# Substitutions in a minibinder against YgiN

The starting design is an 86-residue minibinder of three helices, set against quinol monooxygenase YgiN from Dyadobacter sp. SG02. The target sequence may cover only one domain of that protein.

Target: MTNPGFSKWILTGIILLFVMDINAQNSMGANAGLSPNQVISQVGKQQSGTGRVLSGQVINASPWIVRLAKLEIHPDFLDQYKAAIEEHTQAALESEPGVLTLYAMTEEKHPNRVTVLEIYASNEAYQTHLKTAHFIKYKTGTQKMVKSLELVNVDAIAFGAKSDVLQLKK

Starting design: SPNLDMIEEMQEAFQAMAEEAQKMLNNGNIKDAIEKFITAVELFLEFLKGGLAQMEDDDDDEEEIEIVEDYIELLEAALEILKALQ

The two are predicted to dock like this:
Amino acid sequence: MTNPGFSKWILTGIILLFVMDINAQNSMGANAGLSPNQVISQVGKQQSGTGRVLSGQVINASPWIVRLAKLEIHPDFLDQYKAAIEEHTQAALESEPGVLTLYAMTEEKHPNRVTVLEIYASNEAYQTHLKTAHFIKYKTGTQKMVKSLELVNVDAIAFGAKSDVLQLKK
Amino acid sequence: SPNLDMIEEMQEAFQAMAEEAQKMLNNGNIKDAIEKFITAVELFLEFLKGGLAQMEDDDDDEEEIEIVEDYIELLEAALEILKALQ
């Protein structure tokens, strides 16, 4: 019903700003010195701010990004998908210190229903993960295998694991 | 919507790659920045086209199909502009 975050405005803005910056660099001697530090104005601020201040960021300084990816896999691709997510998980954990946890699992009675618990050390770690070759390979290589995907951001109540329980082994 | 959620994660990947290209541009690496941005656009465009084909094979939500088609048109236009700037 809702299309959260999937906005043509975001893409248009990114493309437009990039192109405008190319043009600005080509005419750099003419306009150096302006700081668009403040787009100013406008909407910007509808000013919710009363009070507080510092920041709800102090609370948002919880460092971890925790997400569930809930997938439904086409039955004809289940074995191929399992191989792909296993490869992706191994590559991410071996090469990205900011990827703290990737647990991929299926329901026993519905093996094509997959849940992946993803934990990243920070938003920067998550953004870095999205740019990796192994993520792109996984995403593009499994596109035809995935019937549906639901991404659920979650808040942790309690996480625990013994330090040597989940070691990556060959 | 499950179809749009499949695309949303790839849009986040595009945005991360585009941000990297912007940093290259800010550092004066104009040619490399344009090439990086083009690569990001091409990857997302290919993913959107693959997603559209799957949506057309399923019981389609025509409104979602139109949304994806609009994104494809935007990215194709962007790709044309970016290639002209190389």

All three binder helices meet a largely hydrophobic helix near the target's N terminus, which carries L11, I14, I15, F18 and I22. Binder helices 1 and 2 also reach a second patch around the target's K139, Q143 and L149. Structures and binding effects here are presumably sensible estimates from a prediction model, but none has been measured.

Each trial makes substitutions in the best binder so far, called the reference, and is compared with it.

## Trial 1: E8A and Q22V

What follows when helix 1 trades two polar residues for small hydrophobic ones?

The pair is predicted to be deleterious. Binder Q22 hydrogen-bonds to the target's D21, which valine cannot do. The pose shifts, V22 lies against target I15, and binder A21 and L25 leave target F18. Position 8 only grazes the target in either form, so the lost hydrogen bond is the likelier cause.

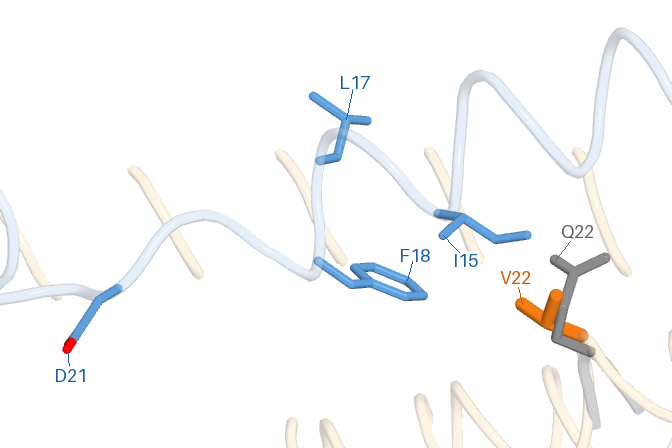
Q22V near target I15, F18 and D21, with the old side chain gray, the new one orange and target residues blue. Only one of the repeated predictions is pictured each time, with dashes for its possible hydrogen bonds; the text goes by what most predictions agree on, which may be fewer bonds.

## Trial 2: F14Y and F47H

Can the phenylalanines at these positions in helices 1 and 2 give way to more polar rings?

Together the substitutions are predicted to be strongly deleterious, and the binder cannot be placed reliably. In the reference, F14 rests on target L11, and F47 on target K139 and Q143. A buried hydroxyl or a smaller, polar imidazole could each spoil that packing.

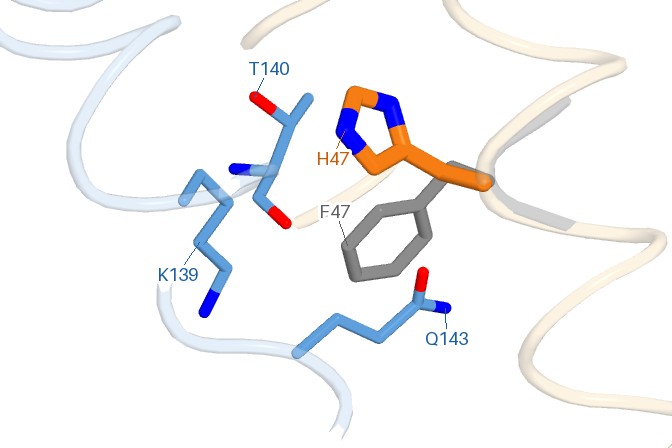
F47H near target K139, T140 and Q143, with the variant laid onto the earlier pose.

## Trial 3: A16Y, N26Y and Y71H

How does the binder fare with two new tyrosines in helix 1 and a histidine in helix 3?

The predicted effect is deleterious. Binder Y16 extends alanine's contact with target K131 to Q127 and L130, and binder Y26 gains a hydrogen bond to target D21. However, H71 loses the tyrosine's hydrogen bonds to the backbone of target S7 and K8, and binder L25 loses its backbone bond to target Q25. These losses may outweigh the added surface.

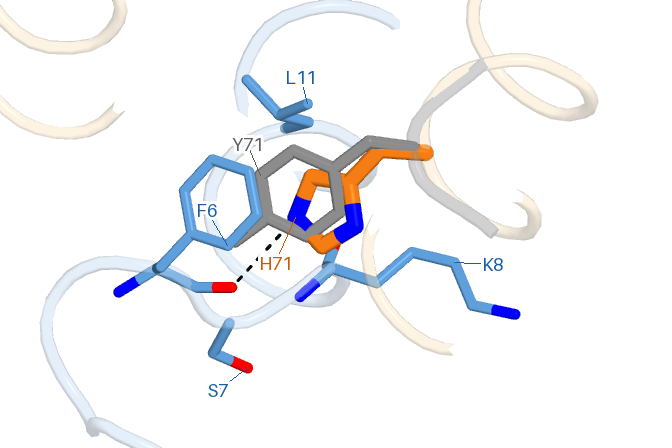
Y71H beside target F6, S7, K8 and L11.

## Trial 4: L4G and A18Y

What if helix 1 loses a side chain at one position and gains a large one at another?

This combination is predicted to be highly deleterious, leaving no dependable binding arrangement. Binder L4 touches target F6 in the reference, while A18 just brushes target I14. Glycine removes the former contact and tends to destabilize helices, and tyrosine may not fit where alanine sits.

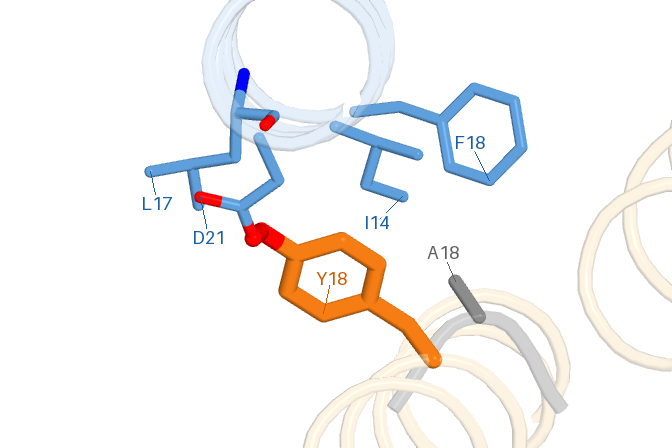
A18Y near target I14, L17, F18 and D21.

## Trial 5: I30Q, F47Y and I67D

What comes of making three hydrophobic positions in helices 2 and 3 more polar?

The set is predicted to be beneficial. Where binder I30 simply leans on target Q25, glutamine hydrogen-bonds to both Q25 and N26, a sensible match for this polar edge. Binder Y47 keeps phenylalanine's contacts, including the backbone bond to target Q143, and adds target T140. Binder M6 gains a backbone bond to target K139, while D67 gives up isoleucine's contact with target F6. The credit cannot be divided, and all three substitutions enter the reference.

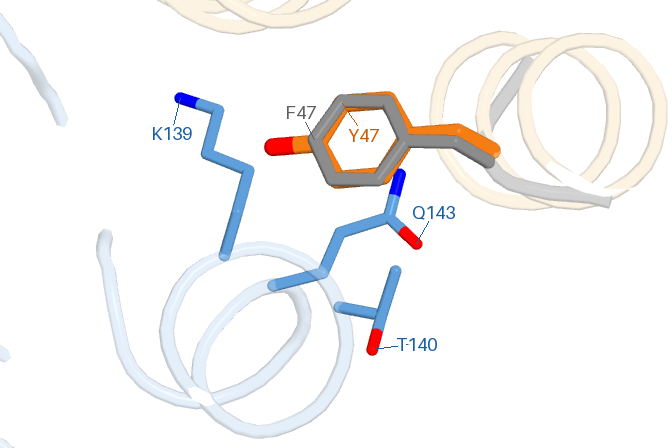
F47Y beside target K139, T140 and Q143.

## Trial 6: I7T and Y71F

Does it matter if helix 1 gains a hydroxyl at position 7 and helix 3 loses one at position 71?

These changes are predicted to be deleterious. Binder I7 touches target F6, and Y71 hydrogen-bonds to the backbone of target F6, S7 and K8. Neither replacement keeps a consistent contact. Phenylalanine retains the ring, so the hydroxyl may be what secures it here, although I7T could also contribute.

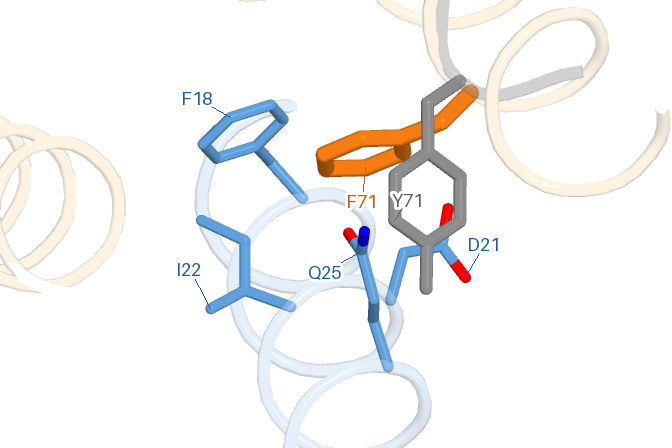
Y71F with target F18, D21, I22 and Q25, the old binder laid onto the new pose.

## Trial 7: Q22I and L74Y

How do isoleucine in helix 1 and a larger ring in helix 3 suit the target?

A deleterious effect is predicted. Binder I22 reaches target F18 but, like valine earlier, cannot hydrogen-bond to target D21. Binder L74 lies against target L11 and I15, whereas tyrosine meets K8 and W9 instead. Both positions thus abandon plausible partners, and binder L25 also loses its backbone bond to target Q25.

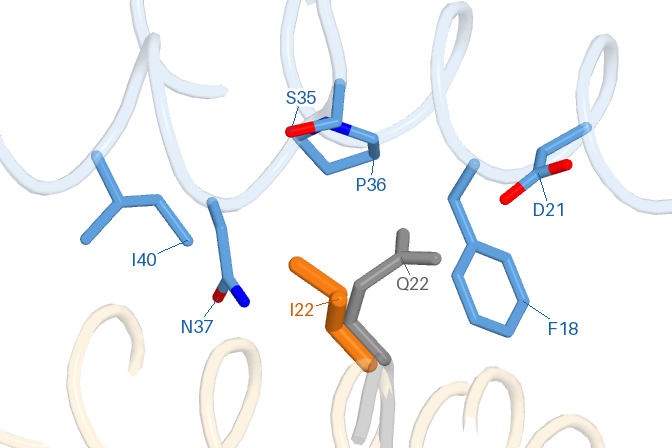
Q22I near target F18, D21 and P36.

## Trial 8: D5Q, M6V and L25V

What happens when helix 1 loses a charge and takes on two valines?

The trio is predicted to be severely deleterious. Binder V6 keeps the backbone bond to target K139 but exchanges methionine's contacts with target V146 and L149 for S148. Binder V25 still meets target F18 and I22, but no longer D21 or Q25. Position 5 stays marginal. Valine's short reach and modest helix propensity may both count against it.

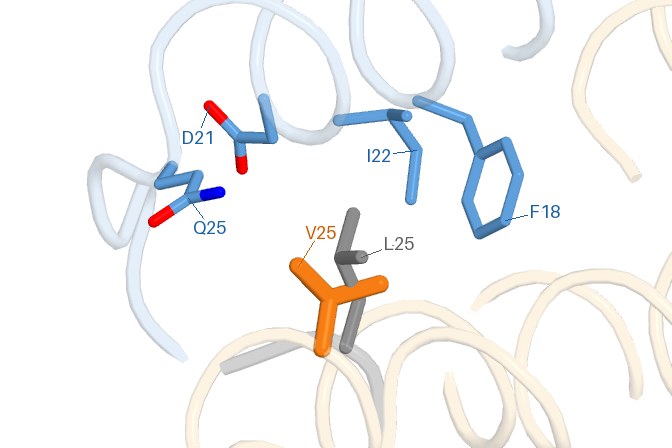
L25V beside target F18, D21, I22 and Q25.

## Trial 9: M6N and A33F

Is there a place for asparagine in helix 1 and phenylalanine in helix 2?

The pair is predicted to be strongly deleterious, and no trustworthy pose emerges. Asparagine is a short, polar stand-in for M6 against the target's hydrophobic V146 and L149. Binder A33 already touches target F18, so a ring may crowd that spot. Either could explain the result.

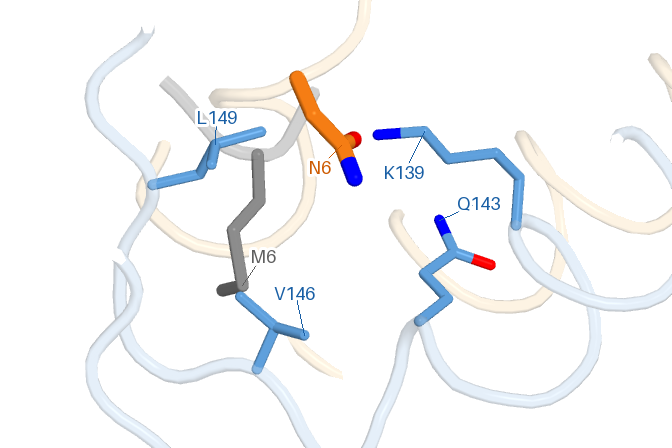
M6N near target K139, Q143, V146 and L149.

## Trial 10: F37M and Y71H

Can methionine in helix 2 and histidine in helix 3 stand in for larger aromatics?

The exchange is predicted to be deleterious. Binder F37 spans target I14, I15 and F18, but methionine keeps only F18. H71 again lacks the tyrosine's hydrogen bonds, and nearby binder L74 leaves target L11 and I15. Thinner coverage of the target's hydrophobic helix is a reasonable explanation.

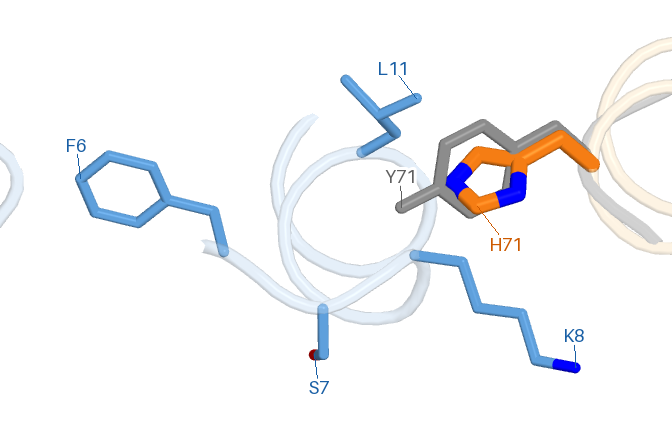
Y71H near target F6, S7, K8 and L11.

## Trial 11: M6Y, E12V and Y47K

What results from changing the character of three residues facing the second patch?

The prediction is a heavily deleterious effect, with the binder's position left uncertain. Valine removes binder E12's salt bridge to target R67 and hydrogen bond to target Y126. Lysine at 47 would bring a like charge near target K139, and tyrosine at 6 may fit less readily than flexible methionine. No single cause can be picked out.

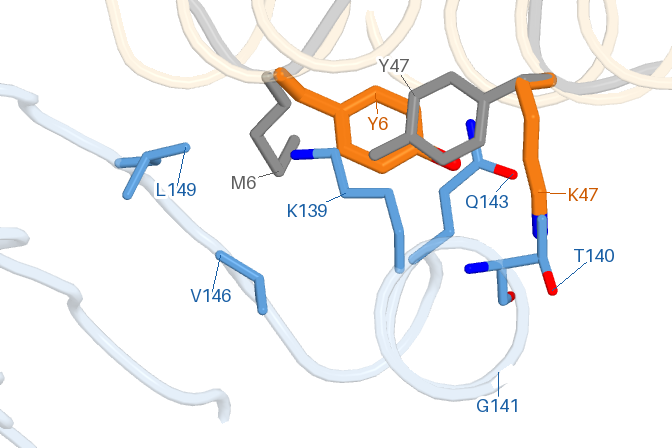
Y47K and M6Y near target K139, Q143, V146 and L149, with the variant laid onto the earlier pose.

## Trial 12: A21Y and Q30M

What do tyrosine in helix 1 and methionine in helix 2 bring?

They are predicted to be neutral, so the reference stays. Despite its size, binder Y21 only skims target F18, which alanine contacts directly. Binder M30 replaces glutamine's hydrogen bonds with packing against target I22 and N26. Those bonds therefore seem replaceable, a reason not to credit them alone for trial 5.

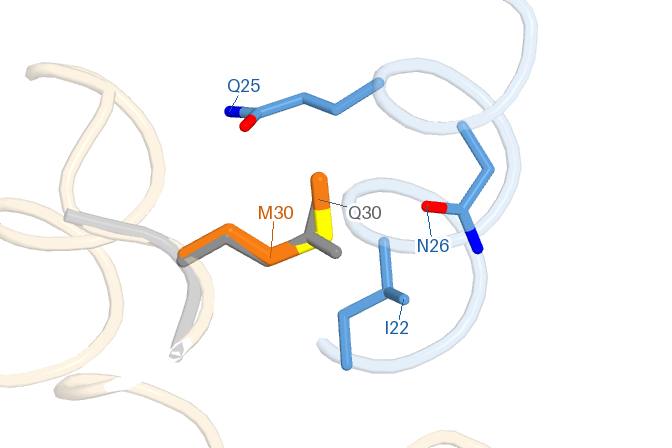
Q30M beside target I22, Q25 and N26.

## Trial 13: E9A and Q11D

How does helix 1 respond to losing an acid at position 9 and gaining one at 11?

This is predicted to be very deleterious, and the complex has no convincing pose. Binder E9 sits near the like-charged target E118, but it also forms a salt bridge with target K139 and touches F135, L149 and L151. Alanine presumably sacrifices more than it relieves. Aspartate at 11 may add a penalty by putting charge against target L11.

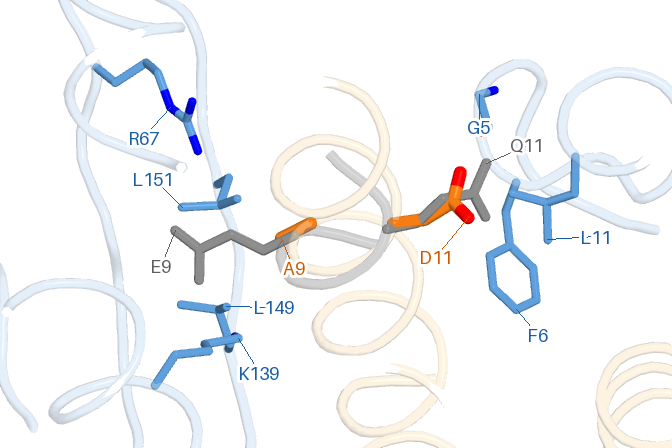
E9A and Q11D near target L11, R67, K139 and L151, with the variant laid onto the earlier pose.

## Trial 14: N3L and Q15E

What is the effect of a leucine near the start of helix 1 and a glutamate midway along it?

The pair is predicted to be beneficial. Binder L3 lightly brushes target V146 and K147, where asparagine has no lasting contact. Binder E15 keeps target I14 but loses I40. The clearer gains lie elsewhere: binder P2 forms a backbone-to-backbone hydrogen bond with target L149, and binder D5 bonds to the backbone of target L151. The binder's N terminus may sit better along this strand, though neither substitution is tested alone. Both join the reference.

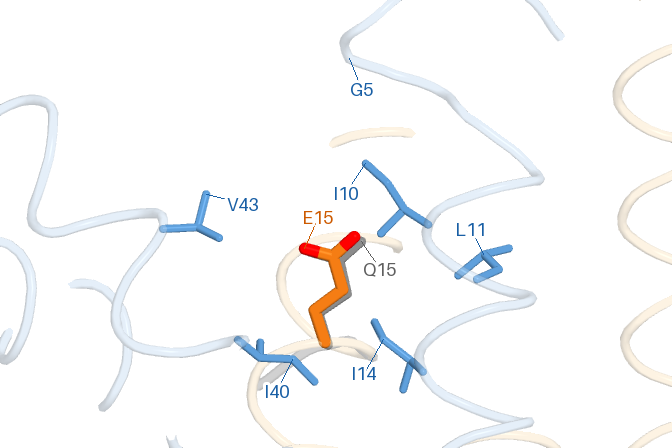
Q15E near target I10, L11, I14 and I40.

## Trial 15: G51V and D58E

What do larger side chains late in helix 2 do?

Their predicted effect is neutral. Binder V51 makes fuller contact with target Q143 than glycine does, and E58 only grazes target H74. Binder Y47 loses its backbone bond to Q143 but gains a hydrogen bond to target K139, so the changes may simply balance.

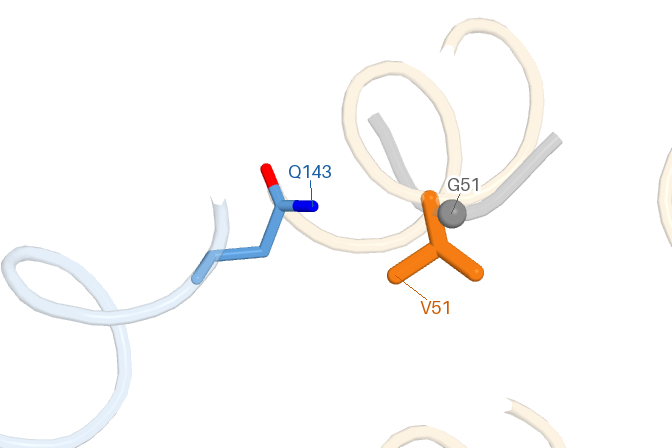
G51V beside target Q143.

## Trial 16: E12D and L85V

What if one side chain in helix 1 and one in helix 3 are each shortened?

The shortening is predicted to be neutral. Binder D12 keeps its charge but loses the hydrogen bond to target Y126. Binder V85 retains target I22 and lets go of V19. These contacts appear dispensable.

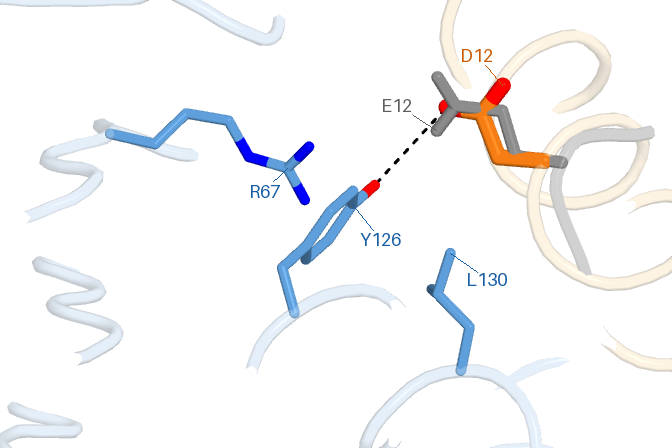
E12D near target R67, Y126 and L130.

## Trial 17: E19A, N27Q and G51V

How does valine at 51 fare alongside two substitutions in helix 1?

Again the combination is predicted to be neutral. Binder A19 drops glutamate's faint contact with target S41, and position 27 stays clear of the target. Binder V51 meets target Q143 while Y47 loses its backbone bond there, much as in trial 15. The reference is unchanged.

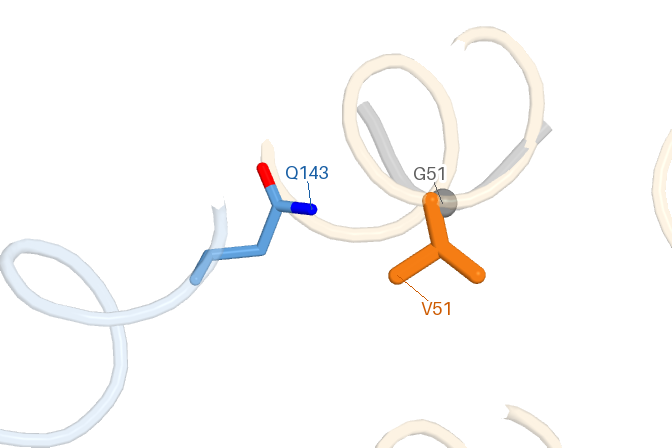
G51V next to target Q143.

## The final design

The best design comes from trial 14 and carries N3L, Q15E, I30Q, F47Y and I67D. It is predicted to be far better than the start, and its interface is modelled with confidence.

Final design: SPLLDMIEEMQEAFEAMAEEAQKMLNNGNQKDAIEKFITAVELFLEYLKGGLAQMEDDDDDEEEIEDVEDYIELLEAALEILKALQ

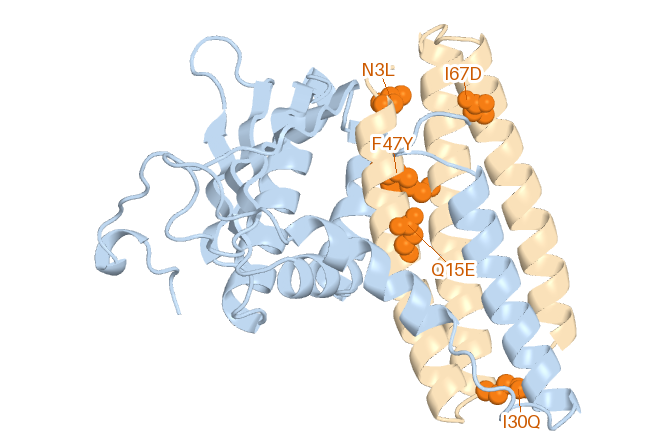
The final complex, with the target pale blue, the binder pale orange and side chains that differ from the start as orange spheres.

## What the target wants

Because substitutions come in groups, preferences at single positions are inferences. Along the target's hydrophobic helix, the predictions favor phenylalanine at binder positions 14 and 37 and leucine at 25 and 74. They also favor polar anchors alongside: binder Q22 for target D21, and binder Y71 for the backbone of target F6 to K8.

At the second patch, the favored binder has methionine at 6 against target V146 and L149, glutamate at 9 paired with target K139, and tyrosine at 47 beside target T140 and Q143. Its N terminus hydrogen-bonds along the target strand at L149 and L151. Binder position 30 appears to accept glutamine or methionine, and positions 12, 51 and 85 tolerate modest changes.

The predictions disfavor large rings at binder positions 18 and 33, branched hydrophobic residues at 22, histidine or lysine at 47, aspartate at 11, and the replacements tried for M6 and Y71. Added contact surface brings no predicted gain in the trials where it comes with the loss of an anchor.